# Shaping a minibinder against an Azorhizobium response regulator domain

A glutamate projects from one helix of the target, a negative charge next to a surface made largely of alanine, threonine, isoleucine and leucine. The target is a response regulatory domain-containing protein from Azorhizobium, and its designed partner was a 63-residue minibinder. All structures and effects described here were computed, and none rests on a binding measurement.

Target sequence: MASAAYRPDLSDASPTVLVAEDDAFLRLMIADALRDAGITVIEAATADEAFTALAAGLVVHAVFTDVRMPGSMDGVELRRRLGAHWPDLPVVVTSGDLDPTVAAQLPDFVAKPYDLETVVVLILDRLRG

Starting binder: MRKNPFEFMTPEELKVAIKLILRAAAREGNPGDKKELIEQAEELMPFLAEMEEKEKKKKKKKQ

Structure prediction before any mutation:
């Protein structure tokens, strides 16, 4: 704990969250809410873009993804692939109509509609580890 | 000899990754975090250039 005694505001290591959401307005709203909480946000409109960013070596500390997005994979498949390559990376999945048996298998699931603050609190909790 | 760790990607996919990083940097209000994101994008740009040069050489070889 001695190494944590000096925490200048905006230390050099703000956590980074990748948001995958195809609805541009909702994506902006949640990204701005996360940024207001001190989180650096990378925004993707598809699961394909999100996976490509991580494959390119971007360091992210959590992922927040919708299920239904255009492209070659949905958010459940994205979560599966991320878990195979980065097993310690928290992935929060959100949906309005995901099969309950699939949702029950997800470690972190948020049903739509959601409150932005609820998502931010959950993400912050997962970033703490 | 330096290998491109992104050989499994297309140049278009690597461009997408760079675009997402630079968009995040543009929206980042913290100067240190913004600089970090820009540096990450700059680290990827030489690999993109290598991939594009390989495509130019393939076109020449086809003649």
């Amino acid at each position: 704990m001695a190494s944590a005694a000096y925490r200048p505001d905006l230390s050099d290591a703000s956590p980074t969250v990748l948001v995958a959401e195809d609805d541009a307005f909702l994506r902006l709203m949640i990204a701005d809410a996360l940024r207001d909480a001190g989180i650096t946000v990378i925004e993707a409109a598809t699961a394909d873009e999100a996976f490509t960013a991580l494959a390119a070596g971007l360091v992210v500390h959590a992922v927040f993804t919708d299920v239904r997005m255009p492209g070659s994979m949905d958010g459940v498949e994205l979560r599966r692939r991320l878990g195979a390559h980065w097993p310690d990376l928290p992935v929060v999945v959100t949906s309005g109509d995901l099969d309950p048996t699939v949702a029950a298998q997800l470690p972190d699931f948020v049903a739509k509609p959601y409150d932005l603050e609820t998502v931010v609190v959950l993400i912050l909790d997962r970033l703490r580890g | 000899m330096r290998k491109n760790p992104f050989e499994f990607m297309t140049p278009e996919e690597l461009k997408v990754a760079i675009k997402l990083i630079l968009r995040a940097a543009a929206r980042e209000g913290n100067p240190g975090d913004k600089k970090e994101l820009i540096e990450q994008a700059e680290e990827l740009m030489p690999f993109l250039a290598e991939m594009e040069e390989k495509e130019k050489k393939k076109k020449k070889k086809k003649q």

In the starting model, the binder's N-terminal loop lay against the target's Ala55 and Ala56. Its first helix ran past that glutamate, Glu49, toward the target strand bearing Thr40, Ile42 and Glu43, and its second helix reached the target's Ser14 and Thr40. A script chose the swaps, all in the binder, and each trial was built on and compared with the current lead, initially the starting design.

## The two helices

Trial 1 was E13I/E28I/L44Q. Glu13 had rested on the target's Thr52, Glu28 had hydrogen-bonded to its Thr40, and Leu44 had grazed its Ala56 and Leu58. The variant underperformed in silico. It could not be placed reliably on the target, and no single swap could be blamed.

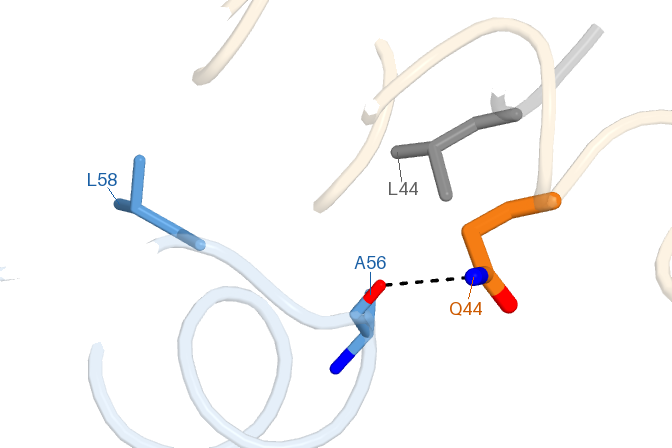
L44Q near the target's Ala56 and Leu58, with the old side chain gray, the new one orange and target residues blue. These views use one predicted model apiece and draw its polar contacts as dashes; the text goes by what most predictions agree on, which may be fewer bonds.

In trial 2, E13R/L20M/D33L replaced Glu13, Leu20 and Asp33, whose target partners had been Thr52, Glu49 and Ser14, respectively. Predicted affinity fell sharply, and the binding mode became uncertain. A charge reversal, a more flexible chain and the removal of a hydrogen-bonding group were all possible causes.

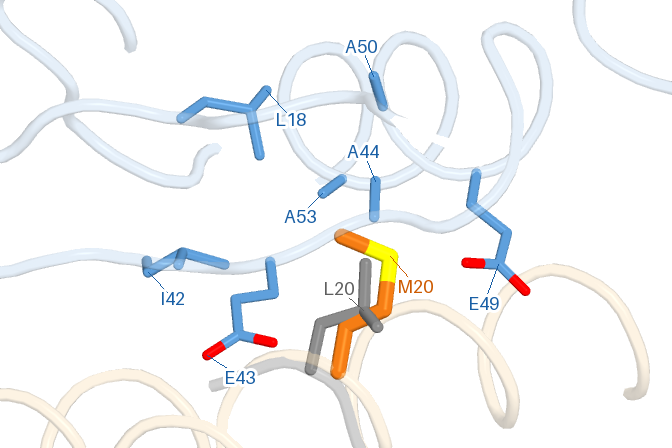
L20M among the target's Ile42, Ala44, Glu49 and Ala53.

Trial 3, A17V, enlarged an alanine that had only just reached the target's Thr52, Ala53 and Ala56. Predicted binding was improved, and this variant became the current lead. Valine packed against all of those residues, and binder Met9 gained contact with Thr52. The added methyl groups probably filled space left open by the target's short side chains.

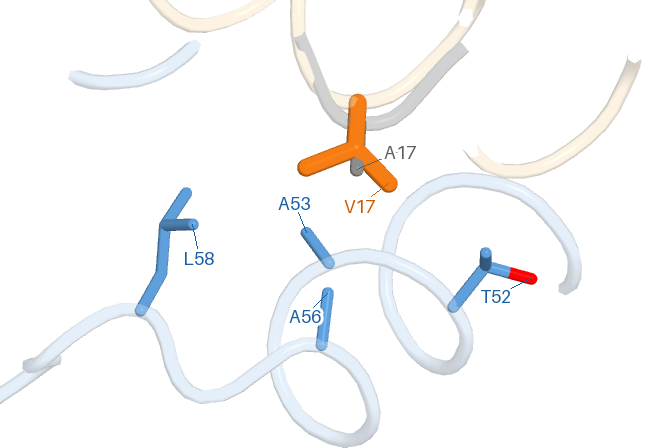
A17V facing the target's Thr52, Ala53 and Ala56.

Trial 4, L20A, trimmed a leucine that now lay on the target's Ala44 and Glu49. The swap was computed to be strongly unfavorable, leaving no dependable model of the complex. Alanine was probably too short to cover Ala44 and the nonpolar stem of the glutamate.

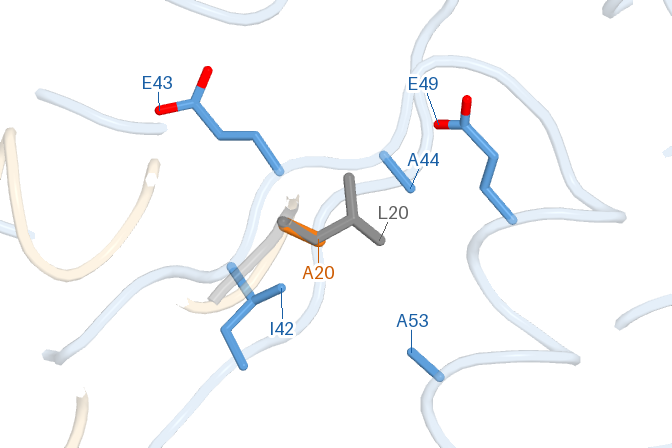
L20A, overlaid on the earlier design's pose, near the target's Ile42, Ala44 and Glu49.

## The N-terminal loop and its neighbors

Trial 5 applied M9I to the methionine resting on the target's Thr52 and Ala56. It came out behind in the prediction. Isoleucine met the target's Ala55 instead, binder Phe6 and Phe8 lost their packing, and binder Glu28 lost its hydrogen bond. Branching so close to the backbone may have disturbed the seating of the loop.

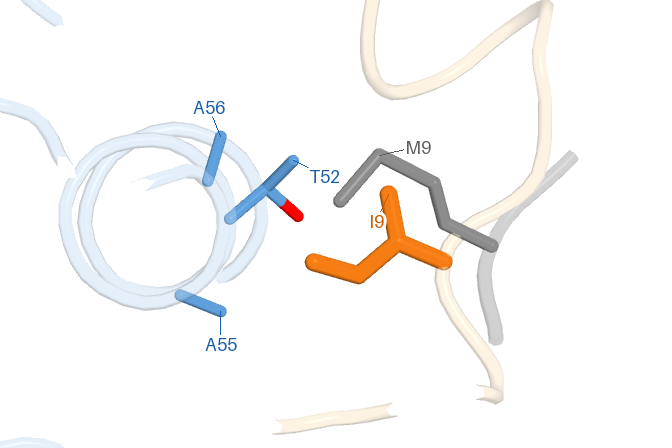
M9I beside the target's Thr52, Ala55 and Ala56.

Trial 6 combined M9I/V17I/D33E/L44R. Met9 and Val17 had shared the target's Thr52 and Ala56, Asp33 had bonded to its Ser14, and Leu44 had brushed its Leu58. Predicted binding was reduced. Ile17 reached Leu58, Glu33 added a hydrogen bond to Thr40, and Arg44 found no stable partner. Binder Phe6 and Phe8 again lost their packing, suggesting that the cost of M9I had persisted.

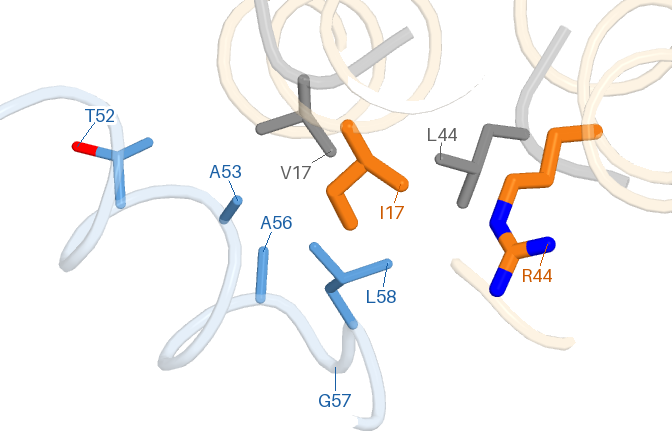
V17I and L44R near the target's Ala53, Ala56 and Leu58.

Trial 7, F6W/M9L/L20I, altered Phe6 on the target's Ala56, Met9 on its Thr52 and Ala56, and Leu20 on its Ala44 and Glu49. The design underperformed badly in silico. Trp6 and Leu9 kept the old contacts, but Ile20 traded its partners for the target's Ile42, and binder Phe8 left the target's Ala55. The change at position 20 was a plausible, unisolated cause.

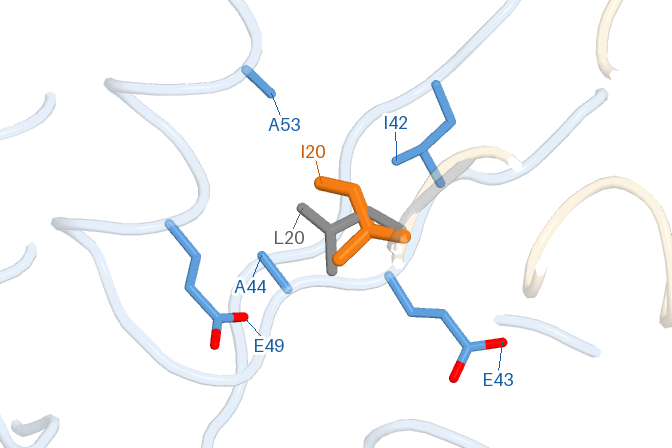
L20I near the target's Ile42, Ala44 and Glu49.

Trial 8 introduced P5N/M9A/D33R. Pro5 had made no lasting contact, Met9 had covered the target's Thr52 and Ala56, and Asp33 had bonded to its Ser14. Predicted affinity rose greatly, making this the current lead.

The binder shifted, and Asn5 formed a backbone-to-backbone hydrogen bond with the target's Gly57, which proline, lacking an amide hydrogen, could not have donated. Binder Asn4 gained the target's Leu58 and Val59 backbone, while Ala9 stayed on Ala56. Arg33 stretched over the target's Ser14, Gly38 and Thr40 and bonded to the backbone of its Arg35. These gains apparently outweighed packing lost by binder Phe8 and Val17, though no swap could claim the credit alone.

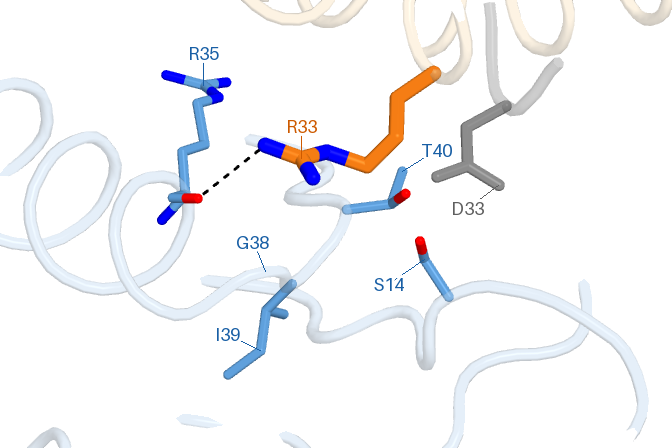
D33R beside the target's Ser14, Arg35, Gly38 and Thr40.

## Around the target's Glu49 and Leu58

Trial 9 was F6I/E13L/K19M/L20F. On the target, Phe6 had spanned Ala56 to Leu58, Glu13 had touched Thr52 and Ala56, Lys19 had paired with Glu49, and Leu20 had covered Ile42, Ala44 and Glu49. The variant came out far behind in the prediction. Phe20 added the target's Ala53, but the binder moved, the salt bridge vanished, Ile6 scarcely made contact, and Asn4 and Asn5 lost their bonds. The larger ring may have displaced the helix.

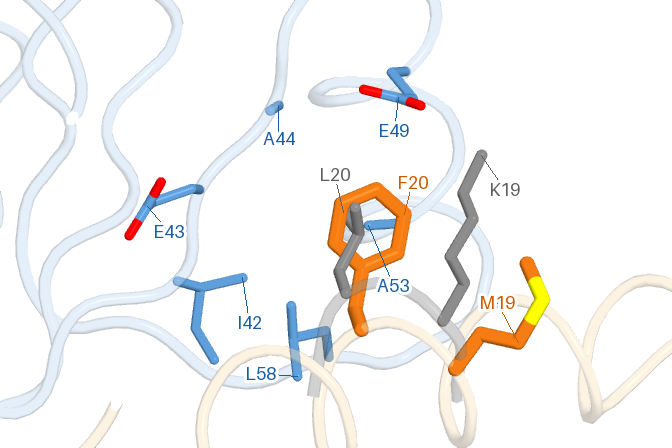
L20F and K19M near the target's Ile42, Ala44, Glu49 and Ala53.

Trial 10 made M1Y/V16F/K19E/R33L. Met1 had been free, Val16 had touched the target's Glu49 and Thr52, Lys19 had paired with Glu49, and Arg33 had lain across its Ser14, Gly38 and Thr40. Predicted affinity fell. In a shifted pose, Tyr1 engaged the target's Leu58 and Val59 while binder Asn4 and Asn5 let go. Phe16 kept only Glu49, and Leu33 made just glancing contact. Glu19, bearing the same charge as Glu49, lost the salt bridge, probably adding to the cost.

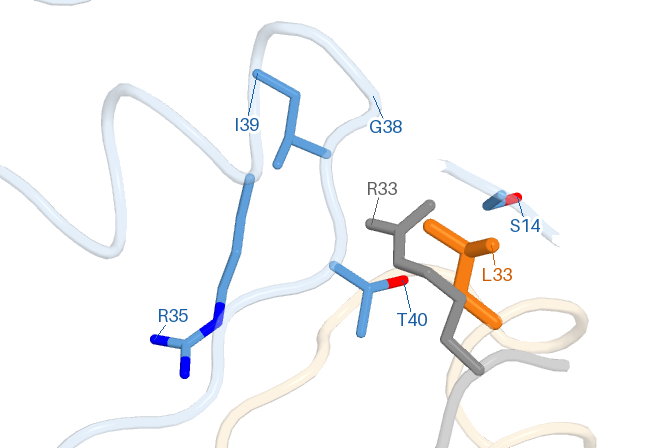
R33L near the target's Ser14, Gly38 and Thr40.

Trial 11, I21V, shortened a residue that had merely skimmed the target's Leu58. Predicted binding was essentially unchanged. Valine lightly touched the target's Ile42 and Leu58, so the missing carbon had apparently contributed little.

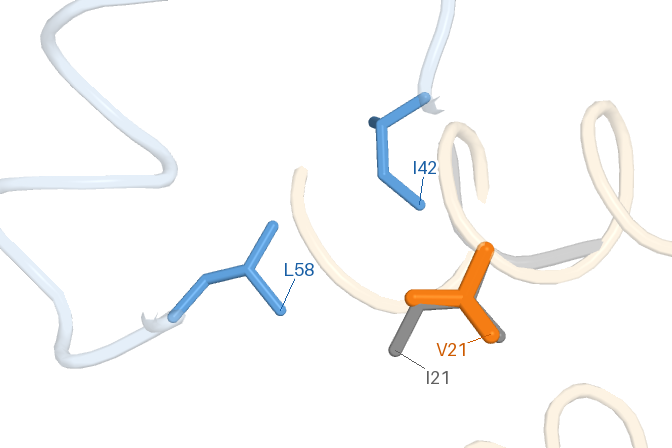
I21V near the target's Ile42 and Leu58.

In trial 12, K19R replaced the lysine paired with the target's Glu49. The swap was computed to be about neutral. Arginine kept the salt bridge, suggesting that either positive group could serve, although binder Glu13 lost contact with the target's Ala56.

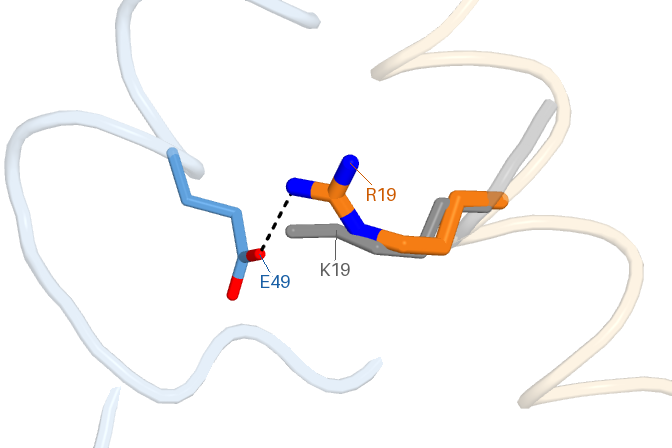
K19R facing the target's Glu49.

Trial 13 was K3R/N4R/F6I/L20H. Lys3, Asn4 and Phe6 had lined the target's Ala56 to Val59 segment, and Leu20 had covered its Ile42, Ala44 and Glu49. Predicted binding was greatly reduced, with no trustworthy placement. Polar histidine may have suited the leucine's site poorly, but the loop swaps could also have been responsible.

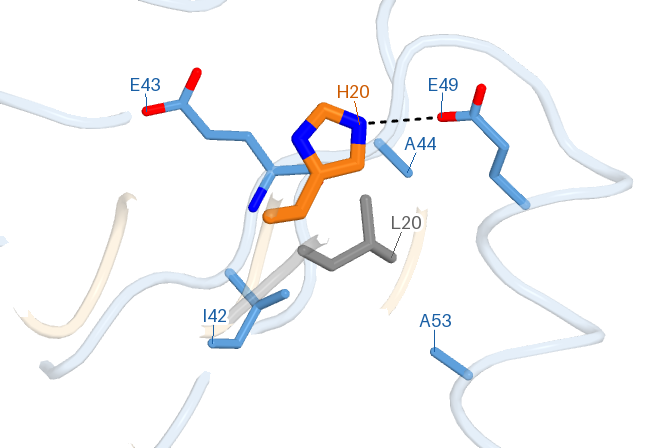
L20H near the target's Ile42, Ala44 and Glu49.

Trial 14, K19W/L20F/R23E/L37Y, changed Lys19, Leu20 and Arg23, all in contact with the target's Glu49, and Leu37 on its Thr40. Arg23 had also bonded to the target's Glu43 backbone. The set was computed to be highly unfavorable, and its pose remained unresolved. Replacing the positive partners of Glu49 with tryptophan and an acid probably contributed.

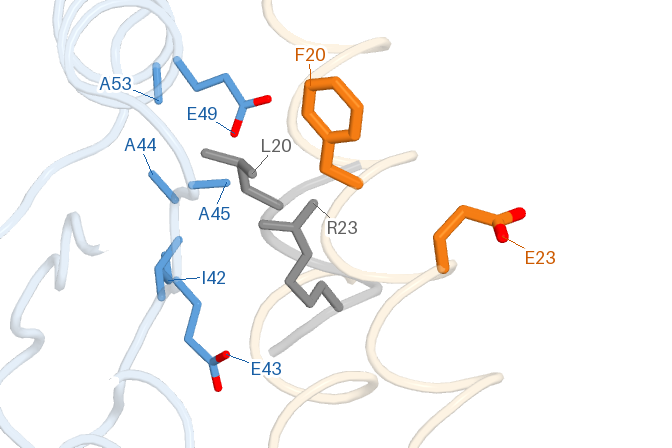
L20F and R23E near the target's Ile42, Glu43, Ala44 and Glu49.

## The edges of the interface

Trial 15 brought N4K/F6M/R27N. Asn4 and Phe6 had held the target's Ala56 to Val59 segment, while binder Arg27 had paired with the target's Glu43, close to the target's own Arg27. Predicted affinity held roughly steady. Lys4 and Asn5 lost their contacts, and Met6 kept only Gly57. Asn27 touched the target's Leu28 and hydrogen-bonded to Glu43, and binder Glu28 paired with the target's Arg35. These gains and reduced repulsion may have offset the losses.

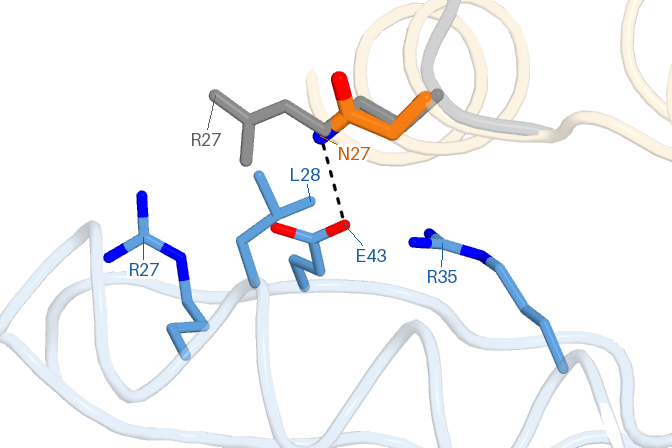
R27N among the target's Arg27, Leu28, Arg35 and Glu43.

Trial 16, K3H, exchanged a lysine on the fringe of the target's Val59. It came out about level in the prediction. Histidine made equally faint contact, consistent with a peripheral position.

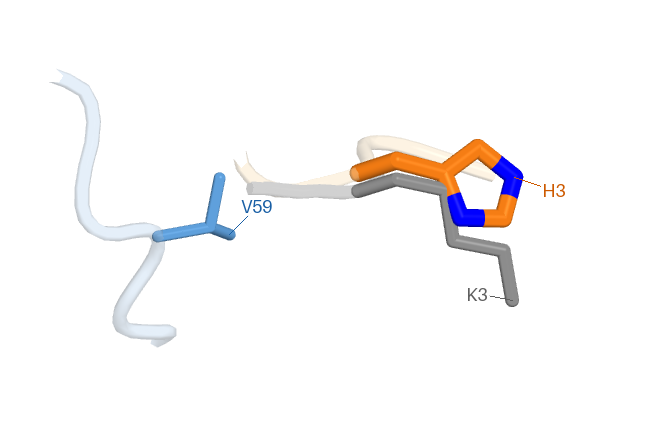
K3H near the target's Val59.

Trial 17, M1S/L22R/M45E/E53A, involved binder residues with no persistent target contact. The variant outperformed the current lead in silico and replaced it. The new residues stayed clear of the target too, so contacts did not explain the gain. Fewer exposed hydrophobic groups or a steadier fold might have helped.

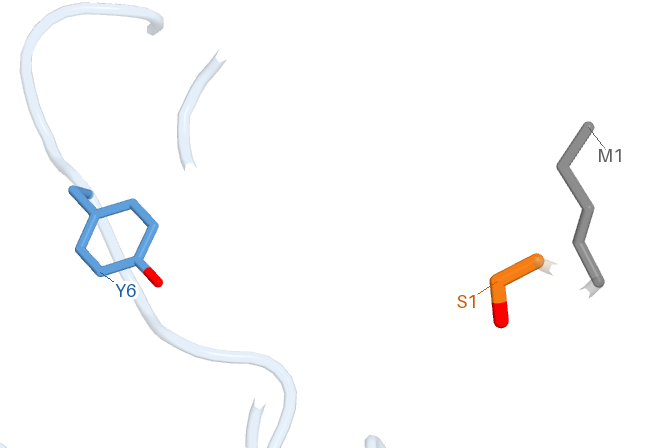
M1S shown with the target's Tyr6.

In trial 18, R27Q removed the binder arginine lying between the target's Glu43 and Arg27. Predicted binding was effectively unchanged. Glutamine settled on the target's Leu28, and the loss of attraction may have been balanced by the loss of repulsion.

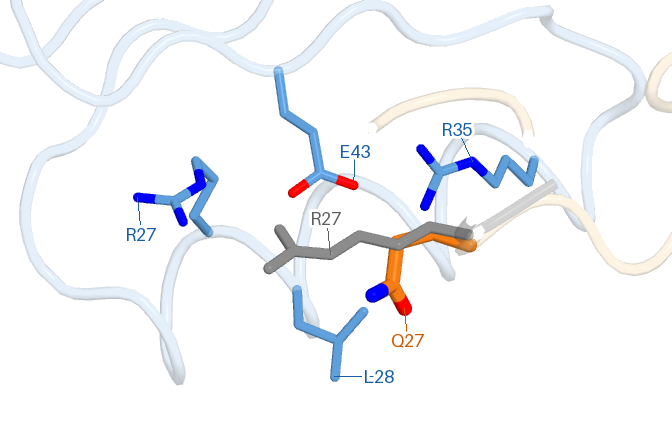
R27Q among the target's Arg27, Leu28, Arg35 and Glu43.

Trial 19 was R2K/N4M/F6Y/E28Y. Arg2 had brushed the target's Val59, Asn4 and Phe6 had held its Ala56 to Val59 segment, and Glu28 had grazed its Arg35, Ile39 and Thr40. Predicted affinity fell. Tyr6 preserved the packing, and Tyr28 bonded to the target's Ile39 and Val41 backbone. However, Lys2 and Met4 made no lasting contact, and binder Asn5 and Arg33 lost their hydrogen bonds to the target's backbone, perhaps outweighing those gains.

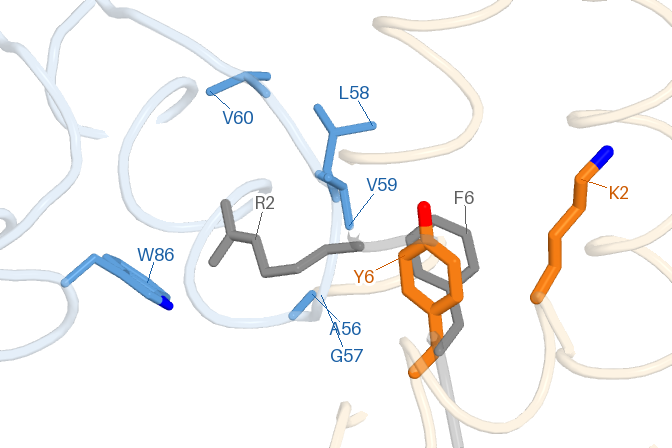
F6Y and R2K near the target's Ala56, Gly57, Leu58 and Val59.

## The complete interface

The best design came from trial 17 and carried A17V, P5N/M9A/D33R and M1S/L22R/M45E/E53A. It far outperformed the starting binder in silico, and its interface was modelled with confidence.

Final binder: SRKNNFEFATPEELKVVIKLIRRAAAREGNPGRKKELIEQAEELEPFLAEMEAKEKKKKKKKQ

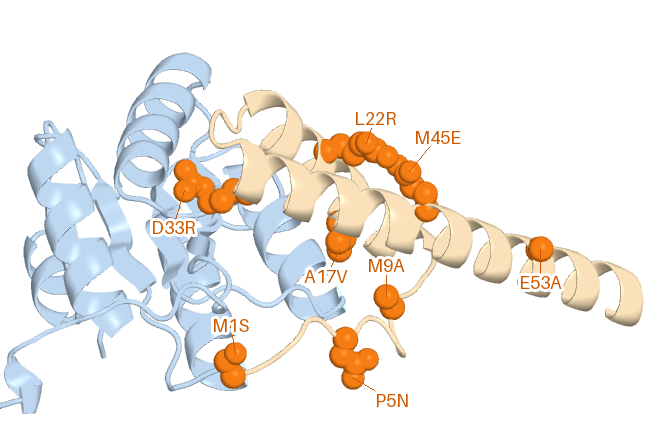
The final complex, with the target pale blue, the binder pale orange and side chains that differ from the start as orange spheres.

The predictions favored a nonpolar center fitted closely to the target: leucine at binder position 20 over Ile42, Ala44 and Glu49, and valine at 17 against Ala53. Every variant that replaced Leu20 fell far behind, although only alanine was tested alone. Beside this center, the favored designs offered the target's Glu49 positive partners, with lysine or arginine at 19 and arginine at 23.

At one end, the predictions favored a binder loop with Asn4, Asn5, Phe6 and Ala9 following the target's Ala56 to Val59 segment, though some of its contacts could be traded away. At the other, they favored Arg33 reaching across the target's Ser14, Gly38 and Thr40 to its Arg35 backbone. Evidence for both ends came mostly from combined swaps.

Binder positions 3, 21 and 27 tolerated the alternatives tried in isolation. The predictions argued against shrinking Leu20 or placing isoleucine at 9 and, less directly, against aromatic rings at 20 and acids facing the target's Glu49.